# A nanobody against a Ruminococcus sporulation protein: notes on the strand-face interface

## The site and the starting contacts

The target was a sporulation protein from *Ruminococcus* sp., possibly one domain of it. The site posed a mixed chemical problem: a greasy centre of tryptophan and leucine side chains on a strand face, ringed by acidic and basic residues. A binder had to cover the centre without burying unpaired charge, and answer the rim with the right signs. The structures and the binding outcomes below all came from a structure prediction model; none was measured.

Target sequence: MIAVNQKPIFADRIELSGNTDIYFDRCRRLLECTDMLMLLEAGGHRIAVWGHSLSASDYSSSGLHISGEIRAIEFDGGL

Starting nanobody: DVQLVESGGGLVQPGGSLRLSCAASESIVRRYALAWYRQGPGEQRELVAVILLDGETNYADSVKGRFTISRDNAKNMVYLLMSNLRPEDTAVYYCNRPNLRPWGQGTQVTVSS

A model of the two together, with the target as the first chain:
């Protein structure tokens, strides 16, 4: 018997509402959580959210919500 | 793999100043935010200063008004000018692009009389 990993049909979603709220459908790990930087792993990327007065909520295997003044979002080229 | 190389640490007296340097590649300096972190004895690593691509800077409350981050794109360098140093600033300082690489060796800053 061959075990085959079934890939999702759709990529993980990231939703940005203005520059104040960003929502991740899935978040594998939250690596840093500060008012200046949220560093996380999602969708096979390490993602840096830079800003002011950042806070994280609803962090779980089913997602993450970051709010505050978002100034930059940076993606790694992959892990 | 591109490396970020820290230097400029040393022993200084309280109230002194020190400038740390971070040598990076052109591809890093021009494309990503860069940051200084520090880790004191028995402490977790702490983000202390950041400089974004548009030149905006931000600082941890513990260092505001005393530390200045800057970038020289022509030399592919990032600097941390530390003034009015205190014993609690004693740490290994790291220059990093957090979403790309593991940590380097850092540069030791010791503030002691």
């Amino acid at each position: 018997m061959i075990a085959v990993n079934q890939k999702p049909i759709f990529a993980d979603r990231i939703e940005l509402s203005g520059n104040t709220d960003i929502y991740f459908d899935r978040c594998r790990r939250l690596l840093e959580c500060t008012d200046m930087l949220m560093l996380l792993e999602a969708g096979g990327h390490r993602i840096a959210v830079w800003g002011h007065s950042l806070s994280a909520s609803d962090y779980s295997s089913s997602g993450l919500h970051i709010s505050g003044e978002i100034r930059a979002i940076e993606f790694d080229g992959g892990l | 793999d591109v490396q970020l190389v820290e230097s400029g640490g040393g022993l200084v007296q309280p109230g002194g100043s020190l400038r740390l340097s971070c040598a990076a590649s052109e591809s890093i300096v021009r494309r990503y935010a860069l940051a200084w972190y520090r880790q004191g004895p028995g402490e977790q690593r702490e983000l202390v200063a950041v400089i974004l691509l548009d030149g905006e800077t931000n600082y941890a409350d513990s260092v505001k008004g005393r530390f200045t981050i800057s970038r020289d794109n022509a030399k592919n360098m990032v600097y941390l000018l530390m003034s009015n140093l205190r014993p609690e600033d004693t740490a290994v300082y790291y220059c990093n692009r957090p979403n790309l690489r593991p940590w380097g060796q850092g540069t030791q800053v010791t503030v002691s009389s």

Numbering runs sequentially along each chain, not by an antibody scheme.

On the target, W50, L37 and L39 formed the greasy centre. E32, E74 and D76 supplied negative charge, R46 and R71 positive charge, and H52 a polar edge. In the starting nanobody, A33, V50, L52 and P98 lay against target W50. E56 and D54 paired with target R71, and N58 bonded to target H52 and the backbone of target G51. This was the first incumbent.

## CDR2 edge and CDR3 tip

Candidate N58F/N99D/R101N changed one CDR2 and two CDR3 residues. N58 had contacted target M36, G51 and H52; the side chain of N99 had bonded to the backbone of target E74; R101 had only grazed target R46. The candidate was annotated as affinity-preserving, a prediction that left the incumbent in place. F58 now lay against target M36, W50, G51, H52 and R71, while D99 shifted to target L39 and G77 and N101 had no steady partner. The binder's D54 lost its salt bridge with target R71. New aromatic contact probably offset the lost polar contacts.

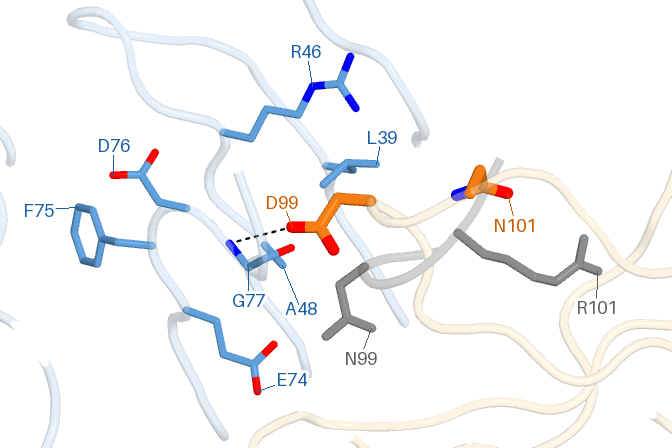
N99D and R101N near target R46, E74 and G77, with the old side chains in gray, the new ones in orange and the target's residues in blue. Dashes in these pictures mark polar contacts in a single prediction; a bond that most other predictions lack is treated as absent in the text.

Candidate V50L/N99Q returned to the incumbent's other residues. V50 had sat against target W50, and N99 had held the backbone of target E74. The predicted verdict was strongly reduced binding, so the incumbent stayed. The model did not settle on a placement, so no new contacts could be read. Leucine's extra bulk at position 50 may have been hard to fit, but the two changes were not separated.

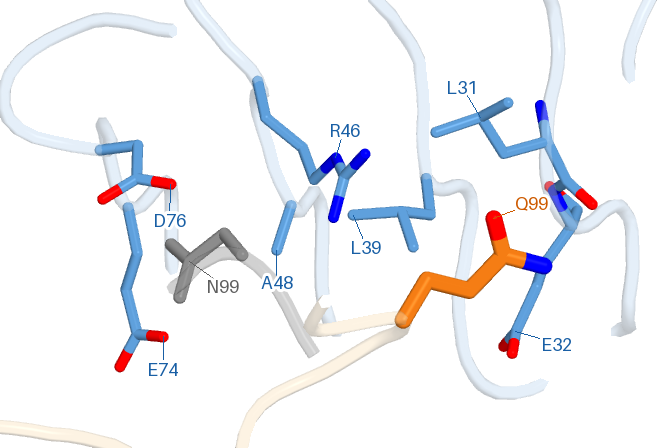
N99Q near target E32, L39 and E74, with the variant laid onto the earlier design's pose.

Candidate R101E reversed the charge of a CDR3 residue that had made only slight contact with target R46. For this binder, the change was predicted to be binding-neutral, and the incumbent was kept. E101 found no steady contact on the target. The likely reason is that a side chain with so little contact had little to lose.

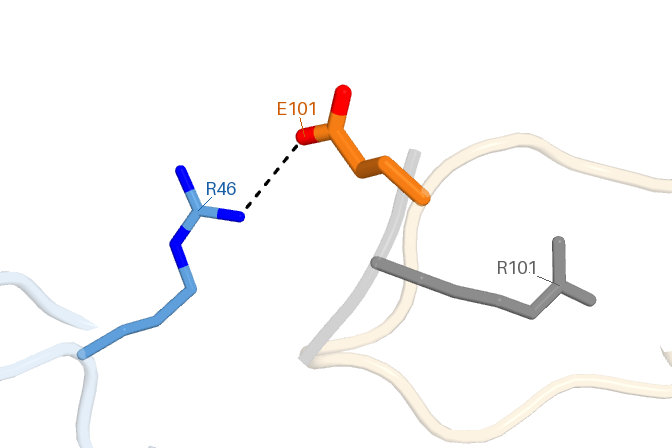
R101E beside target R46.

## CDR3 over the leucines

Candidate A33R/P98R/L100K placed three basic residues in CDR1 and CDR3. A33 had rested on target W50, with its backbone bonded to target E74; P98 had covered target L37, L39 and W50; L100 had no steady contact. Given these changes, the model expected binding that was greatly diminished, and the incumbent stayed. No reliable pose emerged. Long, charged arginines were probably a poor match for the greasy centre, though the candidate could not show which change did the harm.

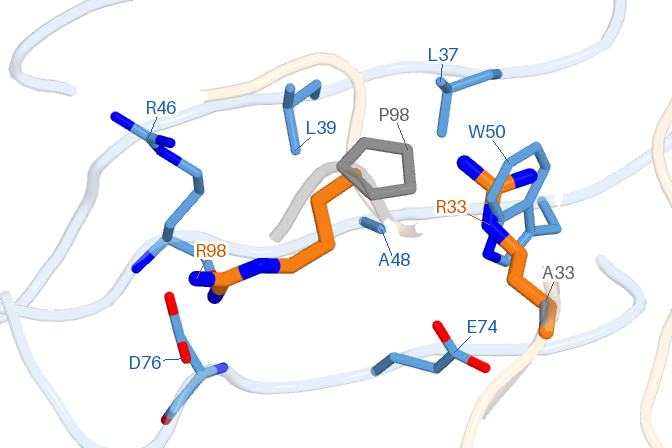
P98R and A33R near target L37, W50 and E74, with the variant laid onto the earlier design's pose.

Candidate P98A/N99R changed neighbouring CDR3 residues. P98 had covered target L37, L39 and W50, and the side chain of N99 had reached the backbone of target E74. The candidate was annotated as affinity-enhancing in the prediction and became the incumbent, so A98 and R99 were carried forward. A98 kept target L37 and W50, while R99 formed a salt bridge with target E32 and lay against L39. The binder's Y37 gave up its hydrogen bond to E32. The new pairing of opposite charges probably helped, but the share owed to P98A is unknown.

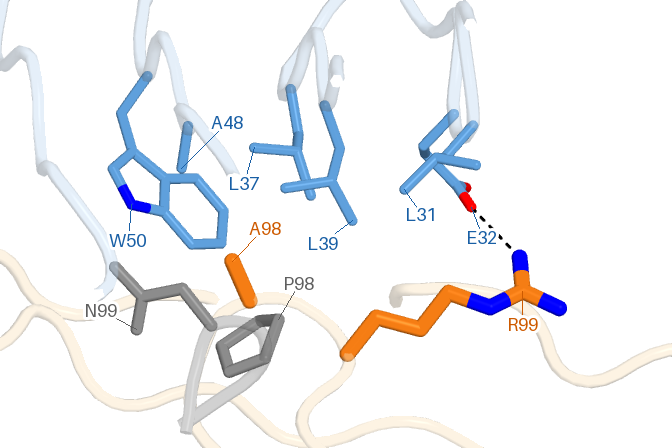
N99R and P98A near target E32, L37, L39 and W50, with the old binder laid onto the new pose.

## CDR1, and the corner at R71

Candidate Y32D/E56G altered CDR1 and CDR2 together. Y32 had rested against target E74; E56 had bonded to target H52 and formed a salt bridge with target R71. The predicted verdict was reduced binding, and the incumbent was retained. D32 put a negative charge close to E74, and G56 kept only a trace of contact with R71. Like charges at one end and a lost ion pair at the other both plausibly contributed; their shares remain unknown.

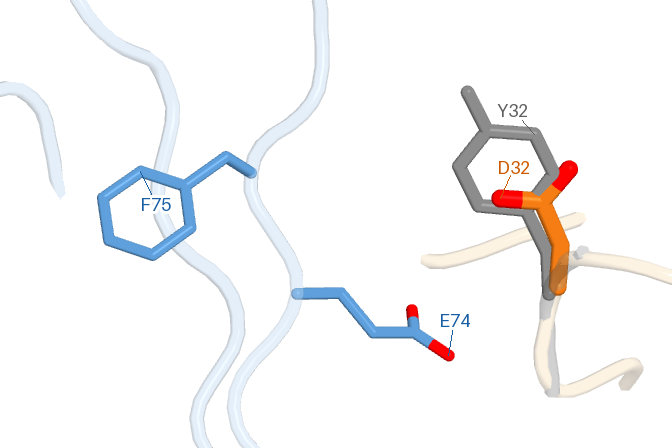
Y32D beside target E74 and F75.

Candidate E56Q/A98F removed a charge in CDR2 and enlarged a CDR3 side chain. E56 had served target H52 and R71, while A98 had touched target L37 and W50. For this binder, the pair was predicted to hinder binding severely, so the incumbent did not change. The contacts could not be resolved with confidence. A bulky ring at position 98 may have crowded the centre, but the loss of charge at 56 was an equally open suspect.

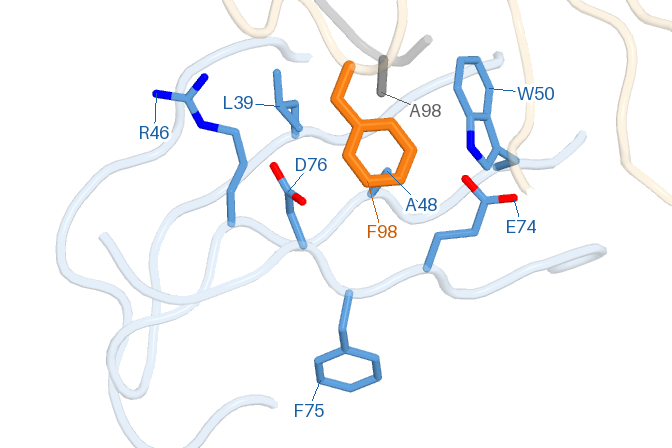
A98F near target L39, W50 and E74.

Candidate A33N tested a polar side chain in CDR1. A33 had rested on target W50, with its backbone bonded to target E74. Given this change, the model expected binding that was essentially unaltered, and A33 stayed in the incumbent. N33 still lay against W50 and bonded to E74 through its side chain. Nearby, the binder's Y37 regained its bond to target E32, while Y32 lost contact with E74. Asparagine was probably small and polar enough to suit this border between tryptophan and acid.

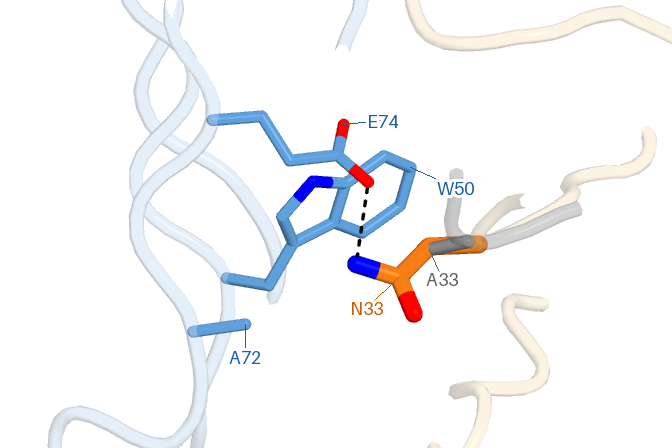
A33N beside target W50 and E74.

## CDR2 across W50 and H52

Candidate L52V/N58Q changed two CDR2 residues. L52 had lain on target W50; N58 had touched target M36 and bonded to H52 and to the backbone of G51. The candidate was annotated as strongly affinity-lowering in the prediction, and the incumbent stood. The model offered no dependable arrangement. Since N58F had earlier been tolerated in company, losing N58's hydrogen bonds was not a sufficient explanation by itself, and the contacts left the cause open.

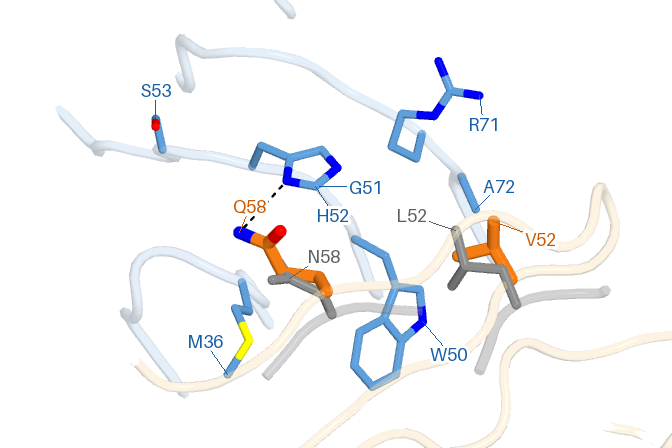
N58Q and L52V near target M36, W50, G51 and H52.

Candidate D54P removed a CDR2 acid that had formed a salt bridge with target R71. The predicted verdict was unchanged binding, and the incumbent kept D54. P54 made no steady contact, while the binder's L52 picked up target A72. The binder's E56, which also paired with R71, probably made the second acid dispensable.

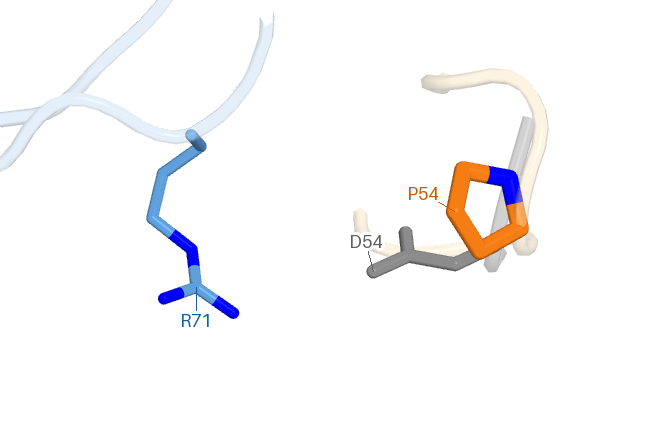
D54P beside target R71.

Candidate Y32I/V50W/N58V spread three changes over CDR1 and CDR2. Y32 had rested on target E74, V50 on target W50, and N58 had contacted target M36, G51 and H52. For this binder, the combination was predicted to hinder binding severely, so none of it was kept. No trustworthy contacts came out. Placing a large tryptophan where valine had fitted is a plausible cause, in line with the earlier V50L candidate, but neither candidate isolated position 50.

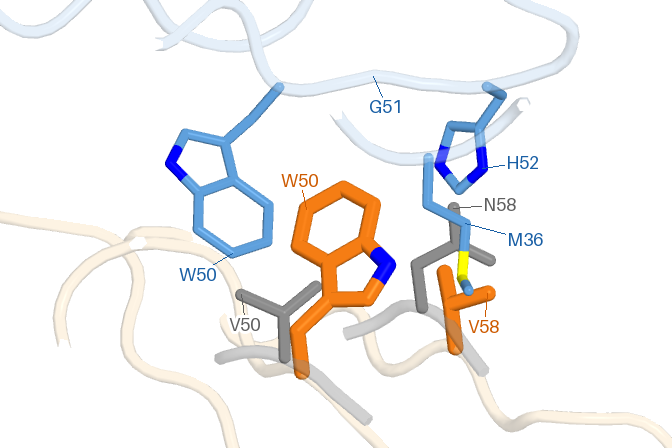
N58V and V50W near target M36, W50, G51 and H52.

## CDR1 beside E74, CDR2 beside R71

Candidate A33V added a little greasy bulk in CDR1, where A33 had touched target W50 and bonded to target E74 through its backbone. Given this change, the model expected binding that was about the same, and the incumbent retained alanine. V33 kept both interactions and also lay against E74. Meanwhile the binder's Y32 left E74 and L52 left W50. The added contact probably balanced those losses.

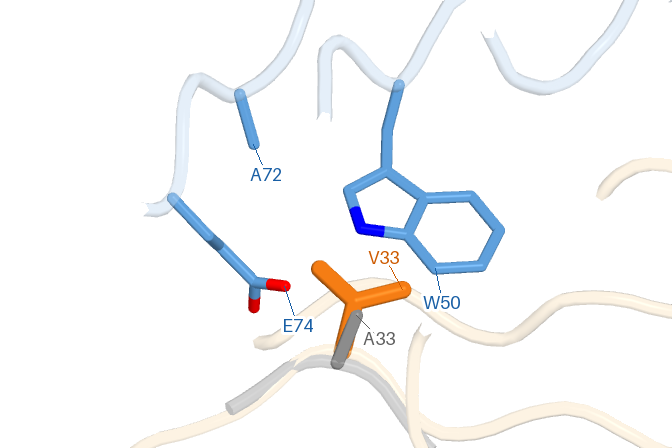
A33V beside target W50 and E74.

Candidate E56D shortened a CDR2 acid by one carbon. E56 had bonded to target H52 and formed a salt bridge with target R71. The change was annotated as affinity-enhancing in the prediction, and D56 joined the incumbent. It kept the bond and the salt bridge and lay against H52 as well as R71. The shorter acid may have fitted this corner more snugly, but contacts so similar explain the gain only in part.

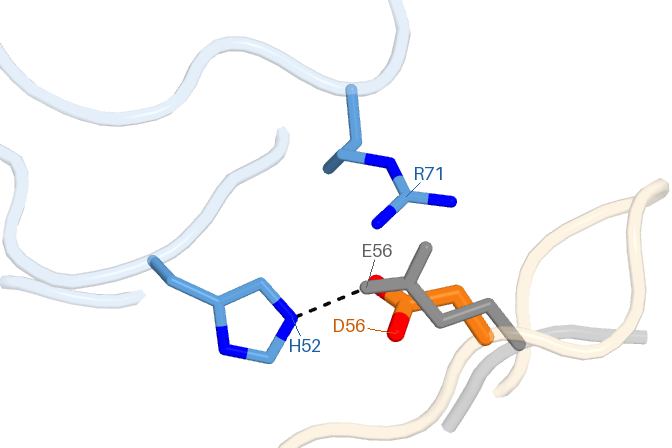
E56D beside target H52 and R71.

Candidate Y32L/A33V/L52I swapped greasy residues in CDR1 and CDR2. Y32 had rested on target E74, A33 on W50, and L52 on W50 and R71. The predicted verdict was reduced binding, and the incumbent was unchanged. L32 turned to target G78 and L79, V33 kept its place, and I52 touched only R71. A33V alone had shown similar losses at 32 and 52 without a predicted cost, so the contacts do not explain the drop. Suspicion falls on Y32L and L52I, singly or together.

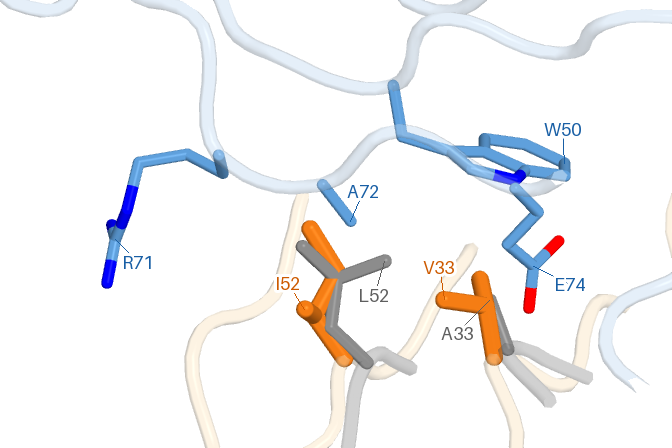
A33V and L52I near target W50, R71 and E74.

## The acidic edge and the centre

Candidate V29I/Y32F/L100K made two changes in CDR1 and one in CDR3. V29 had no steady contact, Y32 rested on target E74, and L100 only skimmed target D76. For this binder, the set was predicted to help binding, and I29, F32 and K100 were carried forward. F32 stayed against E74, I29 remained without a partner, and K100 formed a salt bridge with D76. That new pairing of opposite charges is the likeliest source of the gain, though no candidate tested it alone.

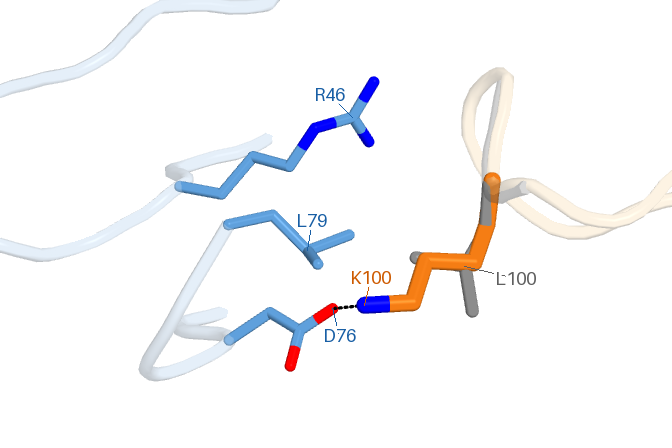
L100K near target R46, D76 and L79.

Candidate L52R/Y59T/A98Y changed two CDR2 residues and one in CDR3. L52 had lain on target W50 and R71, Y59 had brushed target M36, and A98 had touched L37 and W50 while its backbone bonded to R46. Given these changes, the model expected binding that was severely diminished, and the incumbent stood. Again, no contacts could be assigned safely. Arginine at 52 would have brought like charge towards target R71, a plausible problem, but bulky Y98 could equally have contributed.

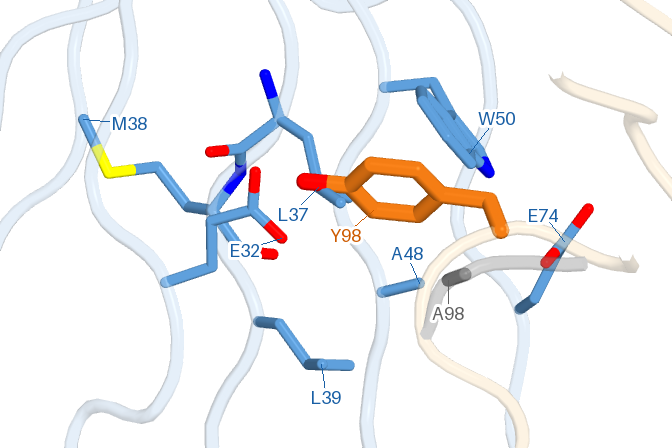
A98Y near target L37, L39 and W50, with the variant laid onto the earlier design's pose.

Candidate A33S/D56W changed CDR1 and CDR2. A33 had touched target W50 and bonded to E74 through its backbone; D56 had bonded to H52 and formed a salt bridge with R71. The candidate was annotated as affinity-lowering in the prediction, so the incumbent kept A33 and D56. S33 bonded to E74 but lost W50, and W56 covered G51, H52 and R71 without a charge to offer. The binder's K100 also lost its salt bridge with D76. The missing acid at 56 is a likely cause, but the serine was not ruled out.

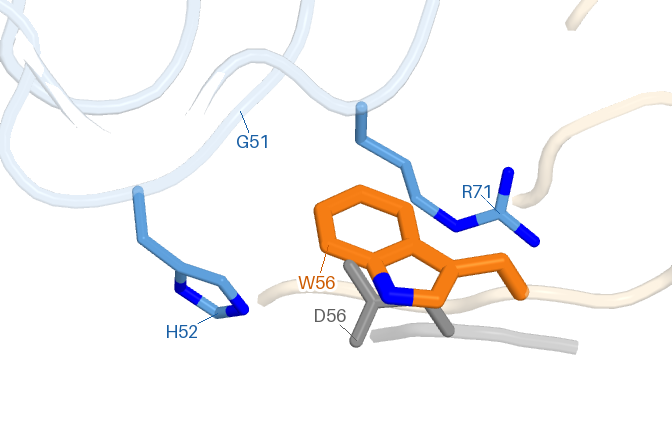
D56W beside target G51, H52 and R71.

## The best design

The last incumbent was the best design overall, and its predicted binding was far better than the starting nanobody's. It carried V29I, Y32F, E56D, P98A, N99R and L100K.

Best nanobody: DVQLVESGGGLVQPGGSLRLSCAASESIIRRFALAWYRQGPGEQRELVAVILLDGDTNYADSVKGRFTISRDNAKNMVYLLMSNLRPEDTAVYYCNRARKRPWGQGTQVTVSS

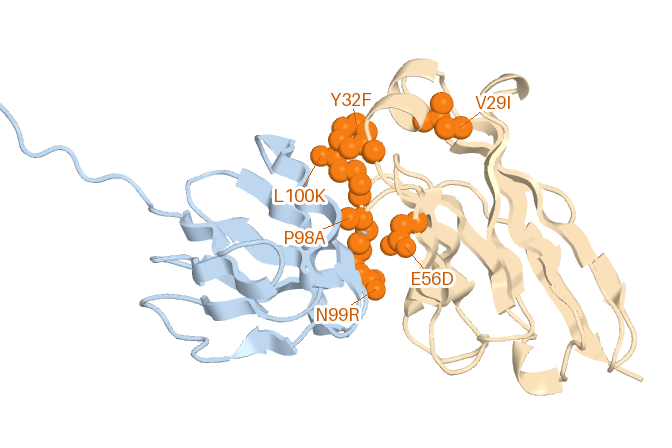
The whole complex, with the target in pale blue, the binder in pale orange and the side chains that differ from the start as orange spheres.

## What this target wants from a binder

The predictions favoured a compact, greasy centre against target W50. Binder positions 33, 50, 52 and 98 carried it. Position 33 tolerated alanine, valine or asparagine, while arginine appeared only in a failed combination. Valine at 50, leucine at 52 and alanine at 98 were the safest choices. Larger side chains at 50 and 98 did poorly each time, always alongside other changes, so caution there is advised rather than proven.

Around the rim, the predictions favoured opposite charges. An acid at binder position 56 suited target R71 and H52, with aspartate preferred to glutamate; the glycine, glutamine and tryptophan versions all fell, though each had company. The acid at 54 was dispensable. Arginine at 99 and lysine at 100 answered target E32 and D76 in combinations that gained. Lysine at 100 did not rescue the candidate with arginines at 33 and 98.

An aromatic residue at 32 was favoured beside target E74, and an acid there is best avoided. Asparagine at 58 remained the sound default, although phenylalanine was tolerated in one combination. Position 101 was free to vary in the changes tried.